# Reviewing a minibinder against holo-ACP synthase

The target is holo-ACP synthase from Pseudoclavibacter alba: MDTAPANLAGIGVDTVELSRFAAVLDGTPRFLERVFAPGERGLSCRSLAARLAAREAAIKAIGGLDGLTLLDLEVVREPSGAPRFARGERLDAVLASRGIGALHLSLSHDGNQAIAFVVAEWAKS

The starting design is a 69-residue minibinder: MPRIIESEARPLRRPVRIPPESALALLREVGLDERYEVLMAIKDLDDNIVYIYVKDKDTGDYYEIPIKL

This is the structural model for those sequences.
């Protein structure tokens, strides 16, 4: 019996330098509103840096931002603490149009860096 | 013609990231490429405005420079 083919549609990784990111937030406070969804804007600088990395990683994993904005890639946390992308109408529509059914997200911090890793899976047919 | 405009305190409707080299070219169009280091740039697709985040090489301060395309 043959194994099923891999369901991987794409992967993406990105990092954000915490000290530089903090300086941008302090000097240009409108940056917060231009990149992050309202539900994210009260978070720590450390958390926001990871969410910027998450957006960049997602863009790589799904094959570009066409049809989406940076605000559409909001990160939320499950009760377990695990991060995921909030599924709104615009994100759902673009993922469906590209045949993508799932996005997986992992965040980490090490020293002066925030890192995000995103895996996209094809929708099951 | 690219021109500097005043920054507005309102949410962007369709913000997308553009390459820093494209933002530097816009700064060059308005005569500011020697003064500023580009950190990041975000384009609002609905208003055709690029918001360039820079560090002033002389003062070390950070600025947002909105440019209407």
């Amino acid at each position: 019996m043959d194994t099923a083919p891999a369901n991987l549609a794409g992967i993406g990784v990105d990092t954000v330098e915490l000290s530089r990111f903090a300086a941008v937030l302090d000097g240009t406070p409108r940056f917060l509103e231009r990149v992050f969804a309202p539900g994210e804007r009260g978070l720590s600088c450390r958390s926001l840096a990871a969410r910027l990395a998450a957006r960049e990683a997602a863009i790589k994993a799904i094959g570009g931002l066409d049809g989406l904005t940076l605000l559409d890639l909001e990160v939320v946390r499950e009760p377990s603490g695990a991060p995921r992308f909030a599924r709104g109408e615009r994100l759902d529509a673009v993922l469906a149009s590209r045949g993508i059914g799932a996005l997986h997200l992992s965040l980490s911090h090490d020293g002066n860096q925030a890192i995000a890793f995103v895996v996209a899976e094809w929708a099951k047919s | 013609m690219p021109r500097i405009i005043e920054s507005e305190a309102r949410p962007l409707r369709r913000p997308v990231r553009i390459p820093p080299e494209s933002a530097l070219a816009l700064l060059r169009e308005v005569g500011l490429d020697e003064r500023y280091e580009v950190l990041m740039a975000i384009k609002d697709l609905d208003d055709n405005i690029v918001y360039i985040y820079v560090k002033d090489k002389d003062t070390g301060d950070y600025y947002e420079i909105p440019i209407k395309l």

The binder presents four strands and a long N-terminal loop. Its strands lie against target Phe31, Leu52 and Leu70, its Arg17 pairs with target Glu56, and several of its residues converge on target Arg34. All structures and binding outcomes here are computed, and none has been measured. Each mutant is made from, and compared with, the incumbent, the best design so far. Substitutions always refer to the binder.

## The second strand and the Phe31 patch

On this prediction, I42W would make binding about the same. Ile42, on the second strand, rests against target Phe31 and Leu70. Tryptophan keeps Phe31, trades Leu70 for Leu52 and hydrogen-bonds to Glu56, while binder Met40 loses Phe31. The patch seems to accept a larger hydrophobic group without rewarding it, and the incumbent stays.

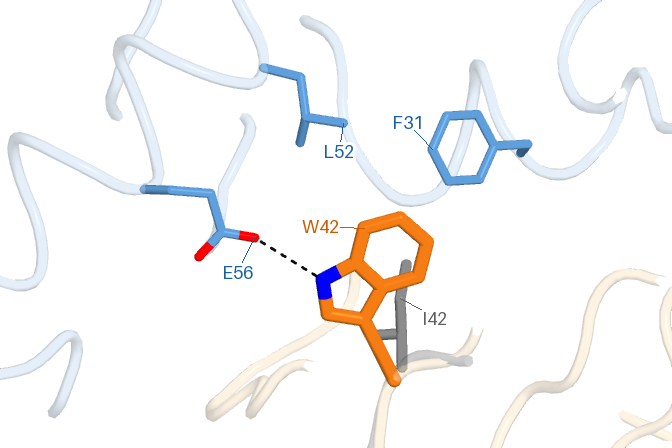
I42W near target Phe31, Leu52 and Glu56, with the old binder overlaid on the new pose; old side chains are gray, new ones orange and target residues blue. In every panel, a dashed line is a polar contact in that particular model; only those that persist from model to model count as bonds in the text.

Following R13V and I42E, the complex shows impaired predicted binding. Loop residue Arg13 only grazes target Thr69, whereas Ile42 covers hydrophobic surface. The mutant has no reliable pose and is dropped. Burying a carboxylate against Phe31 and Leu70 is the likelier cost, though the substitutions are not separated.

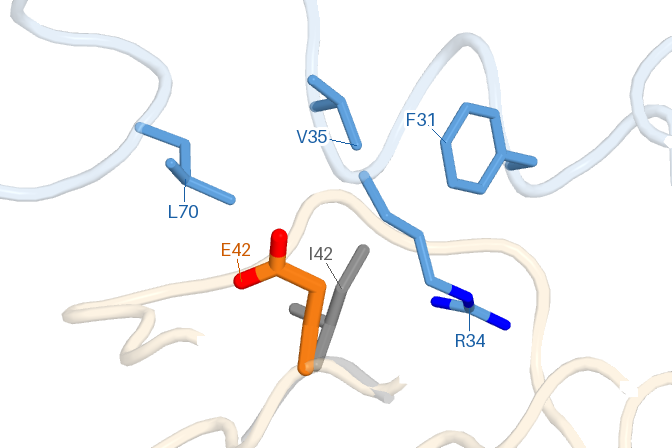
I42E on the incumbent's pose, with target Phe31, Arg34, Val35 and Leu70.

## Around Arg30 and Arg34

With E8M and E64K, the binder's modelled hold is much looser. Loop residue Glu8 makes a backbone hydrogen bond to target Arg34, and Glu64, on the fourth strand, forms a salt bridge with it. No dependable pose emerges, and the pair is discarded. Lysine plausibly turns that attraction into repulsion, although Met8 may contribute.

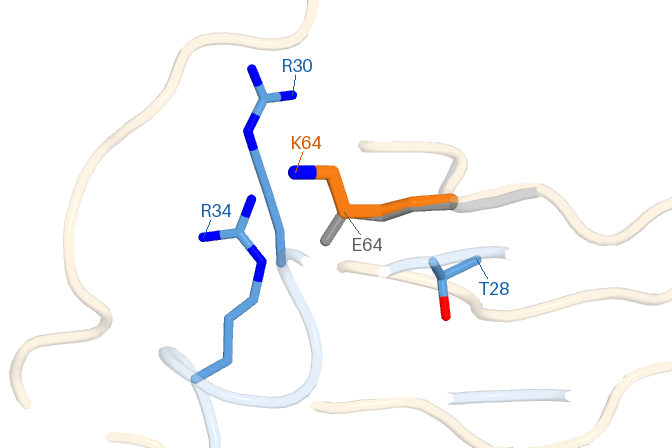
E64K on the incumbent's pose, with target Thr28, Arg30 and Arg34.

The Y51K mutant is expected to lose a great deal of affinity. Tyr51, on the third strand, lies against target Arg34; with lysine there, the binder cannot be placed with confidence. An aromatic ring suits arginine's flat, charged group, while another cation probably repels it. Tyr51 stays.

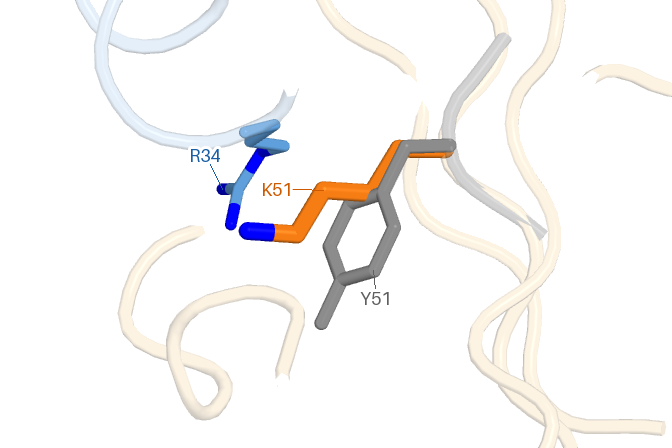
Y51K on the incumbent's pose, with target Arg34.

What E8G with Y63F does to predicted binding is essentially nothing. The backbone hydrogen bond at position 8 moves from target Arg34 to Arg30, and either ring at position 63, on the fourth strand, only brushes Thr28. Neither is kept, but the Glu8 side chain appears dispensable, which points toward Lys64 in the earlier pair.

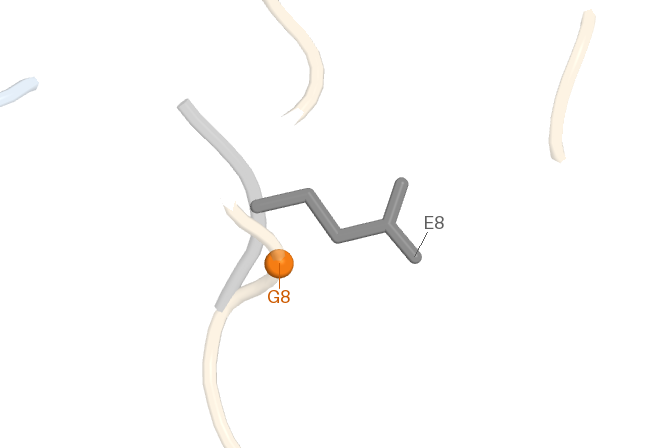
E8G, with no target residue near enough to draw.

On this prediction, E8R with Y51R would make binding weaker. Both positions meet target Arg34 in the incumbent, and the mutant lacks a trustworthy pose, so it is set aside. Added positive charge beside an arginine is a likely cause, consistent with Y51K, though each substitution's share is unknown.

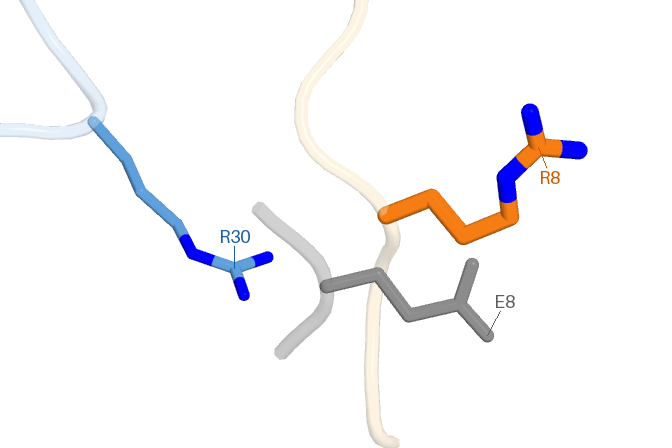
E8R with target Arg30.

Following R10E and E64Y, computed binding is impaired. Loop residue Arg10 scarcely meets target Arg34, while tyrosine at 64 cannot supply the salt bridge. The pose is uncertain and neither is retained. The lost charge pair is a reasonable suspect, without clearing Glu10.

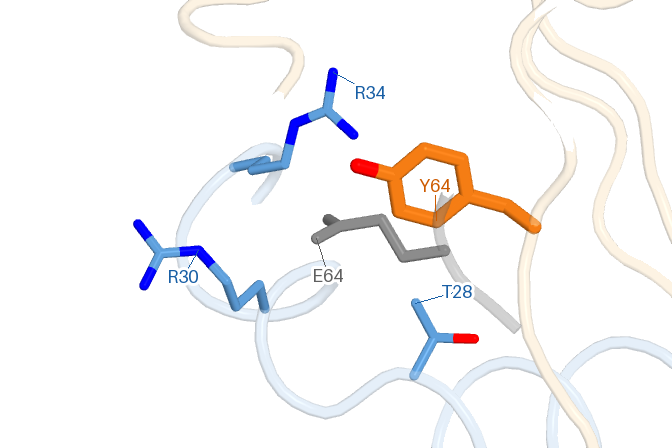
E64Y with target Thr28, Arg30 and Arg34.

## The fourth strand and the helix around Gly27

With Y63K, the modelled hold is tighter. Lysine, like tyrosine, makes only glancing contact with target Thr28, so the contacts do not explain the gain. This mutant becomes the incumbent.

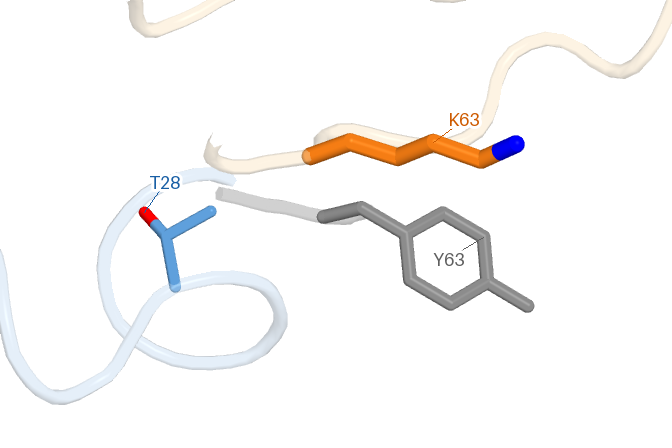
Y63K with target Thr28.

The S7T and Y62V mutant is expected to gain affinity. In the loop, Ser7 hydrogen-bonds to target Arg30; threonine binds Arg30 through its backbone and also reaches Arg34. On the fourth strand, Tyr62 lies over target Arg20, Ala23 and Val24, whereas valine sits against Ala23 and Gly27.

Elsewhere, binder Leu12 gains a backbone hydrogen bond with Arg34, Arg17 a salt bridge with Asp14, and Leu39 contact with Arg20, while Ile42 loses Leu70 and Tyr53 its bond to Arg34. A compact side chain may let the binder settle closer to the helix, but credit belongs to the pair. Both are carried forward.

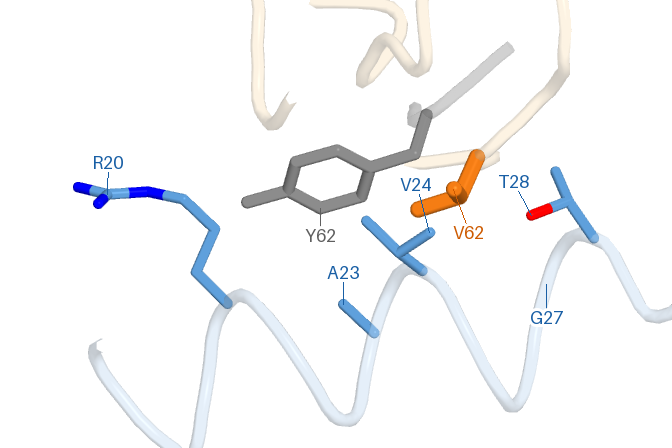
Y62V with target Arg20, Ala23, Val24, Gly27 and Thr28.

What P11R with V62A does to predicted binding is reduce it sharply. Loop residue Pro11 skims target Glu33, Arg34 and Arg41; arginine finds no stable partner. Alanine largely gives up valine's packing on Ala23 and Gly27, and the backbone bonds from binder Glu8 and Leu12 to Arg34 disappear. Charge near the target's arginines and an undersized residue at 62 could both matter. The incumbent stands.

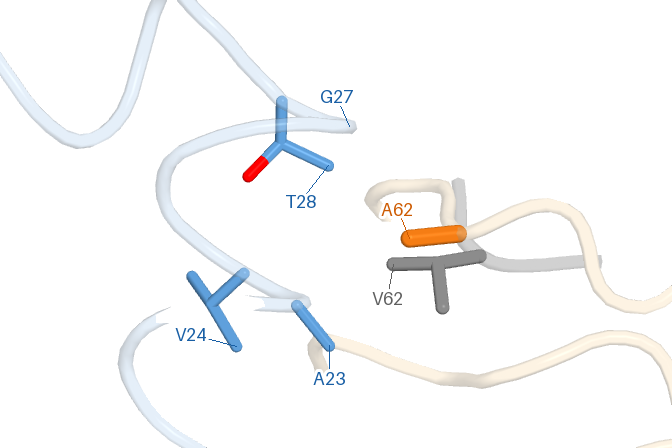
V62A with target Ala23, Val24, Gly27 and Thr28.

On this prediction, L39N with E64D would make binding much weaker. On the second strand, asparagine still touches target Arg20 and Val24, but offers less hydrophobic surface than leucine. Glu64 by now packs against and bridges both Arg30 and Arg34; the shorter aspartate keeps only the Arg34 salt bridge. Binder Thr7 also loses both arginines. Reach may matter as well as charge, though Asn39 confounds that reading. Neither is kept.

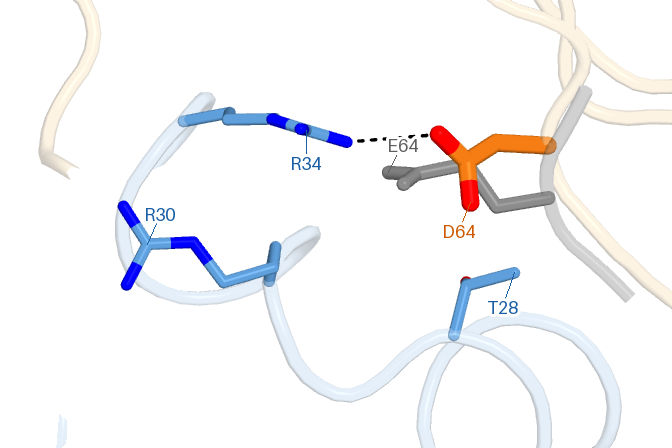
E64D with target Thr28, Arg30 and Arg34.

## The long loop and the first strand

Following A9P and P11F, the complex shows greatly improved predicted binding. Proline retains alanine's contact with target Arg30 and may stiffen the loop. Where Pro11 hardly engages, phenylalanine nestles against target Phe36, Ala37, Leu70 and Leu71. The backbone pairing with Leu70 passes from binder Pro15 to Arg13. Filling this hydrophobic patch is the most apparent explanation, although neither substitution is tested alone. The pair enters the incumbent.

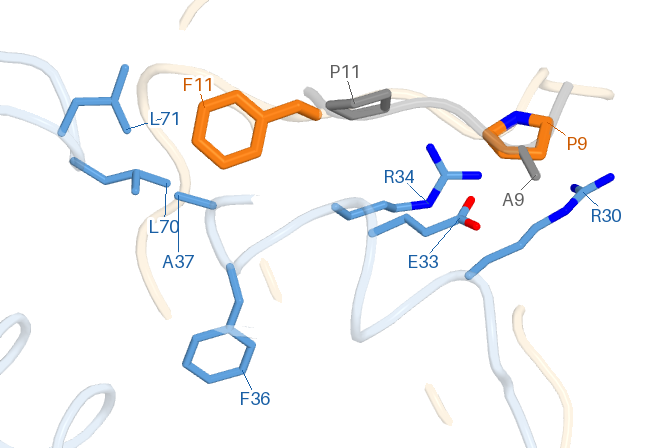
P11F and A9P with target Arg30, Glu33, Arg34, Phe36, Ala37, Leu70 and Leu71.

With R17T, the modelled hold is far looser. Arg17, on the first strand, forms a salt bridge with target Asp14 and hydrogen bonds with Glu56 and the Thr15 backbone. Threonine keeps only Glu56, and binder Phe11 slips off Leu70. This acidic corner appears to need a long, positive side chain, so Arg17 stays.

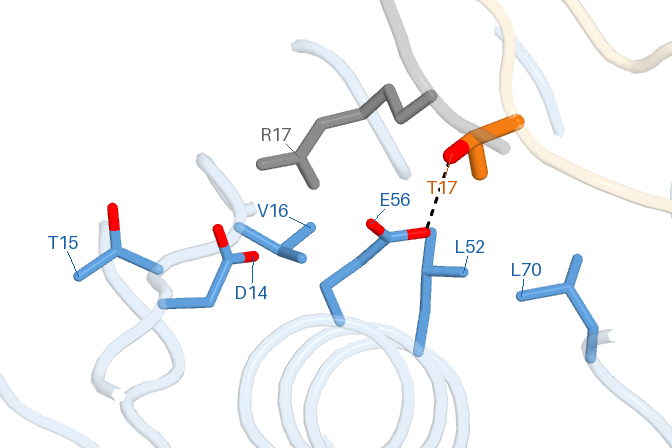
R17T with target Asp14, Thr15, Val16, Leu52, Glu56 and Leu70.

The R10A and L12Y mutant is expected to lose much of its affinity. Arg10 is peripheral, but Leu12 packs against target Arg34 and pairs with its backbone. Neither replacement holds a consistent contact, the pose shifts, and binder Thr7 loses its hydrogen bonds. Tyrosine may be too bulky here, though Ala10 cannot be excluded. Both are dropped.

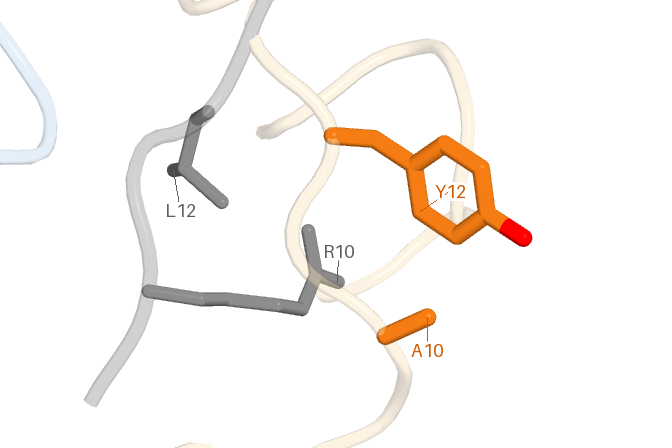
L12Y and R10A, with the old binder overlaid on the new pose and no target residue near enough to draw.

What E8A with F11D does to predicted binding is reduce it severely. Alanine loses the backbone bond to target Arg34, aspartate abandons the patch that Phe11 fills, and binder Thr7 and Pro9 let go of Arg30. Since glycine was tolerated at 8 in an earlier design, replacing the aromatic ring with a charge is probably the larger cost. The incumbent remains.

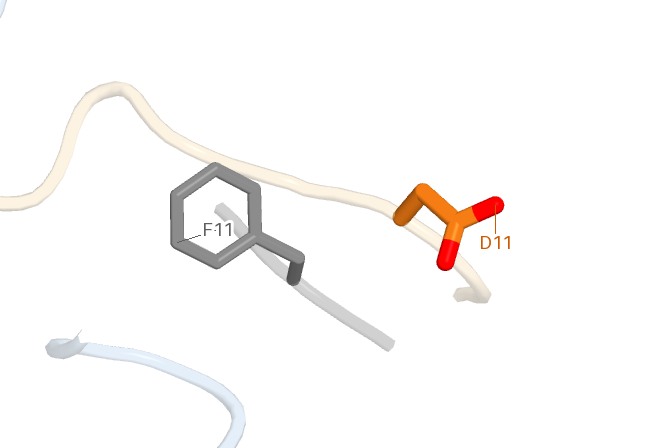
F11D, with the old binder overlaid on the new pose and no target residue near enough to draw.

On this prediction, R10K would make binding no different to speak of. Both side chains only skim target Glu33 and Arg34, as fits a conservative change at the interface's edge. Arg10 is retained.

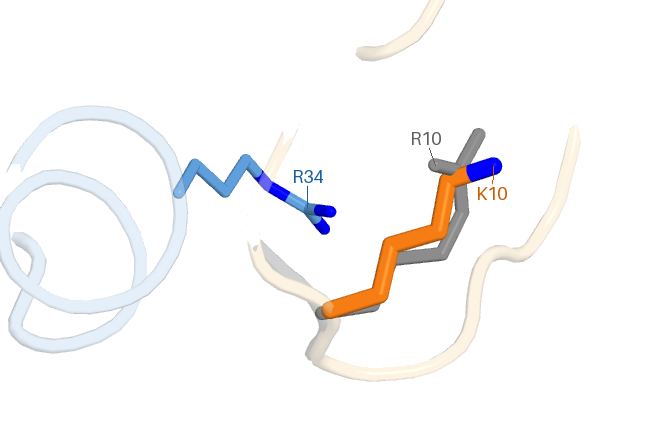
R10K with target Arg34.

## What the target asks of a binder

The best design carries S7T, A9P, P11F, Y62V and Y63K, and is predicted to bind far better than the start, with a confidently modelled interface: MPRIIETEPRFLRRPVRIPPESALALLREVGLDERYEVLMAIKDLDDNIVYIYVKDKDTGDVKEIPIKL

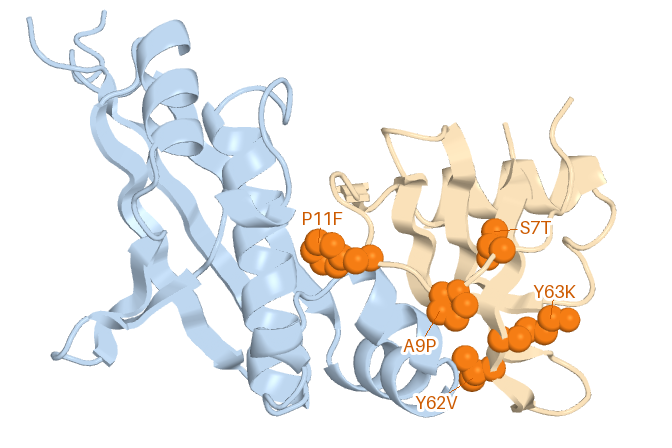
The final complex, with the target pale blue, the binder pale orange and side chains that differ from the start as orange spheres.

The predictions favor an aromatic residue at binder position 11 against target Phe36, Ala37, Leu70 and Leu71, and hydrophobic residues at 40 and 42 over Phe31. Around target Arg30 and Arg34, they favor tyrosine at 51, glutamate at 64 and a loop, including Thr7, Pro9 and Leu12, that supplies hydrogen bonds and close packing. They also favor arginine at 17 for target Asp14 and Glu56, valine at 62 against Gly27 and, for unclear reasons, lysine at 63.

They disfavor new positive charges facing Arg34, acids on the hydrophobic patches, and shorter side chains at 17, 62 or 64 than the final design carries. Only the preferences at 17, 51 and 63 rest on single substitutions that change the outcome; the others are inferred from pairs and contacts.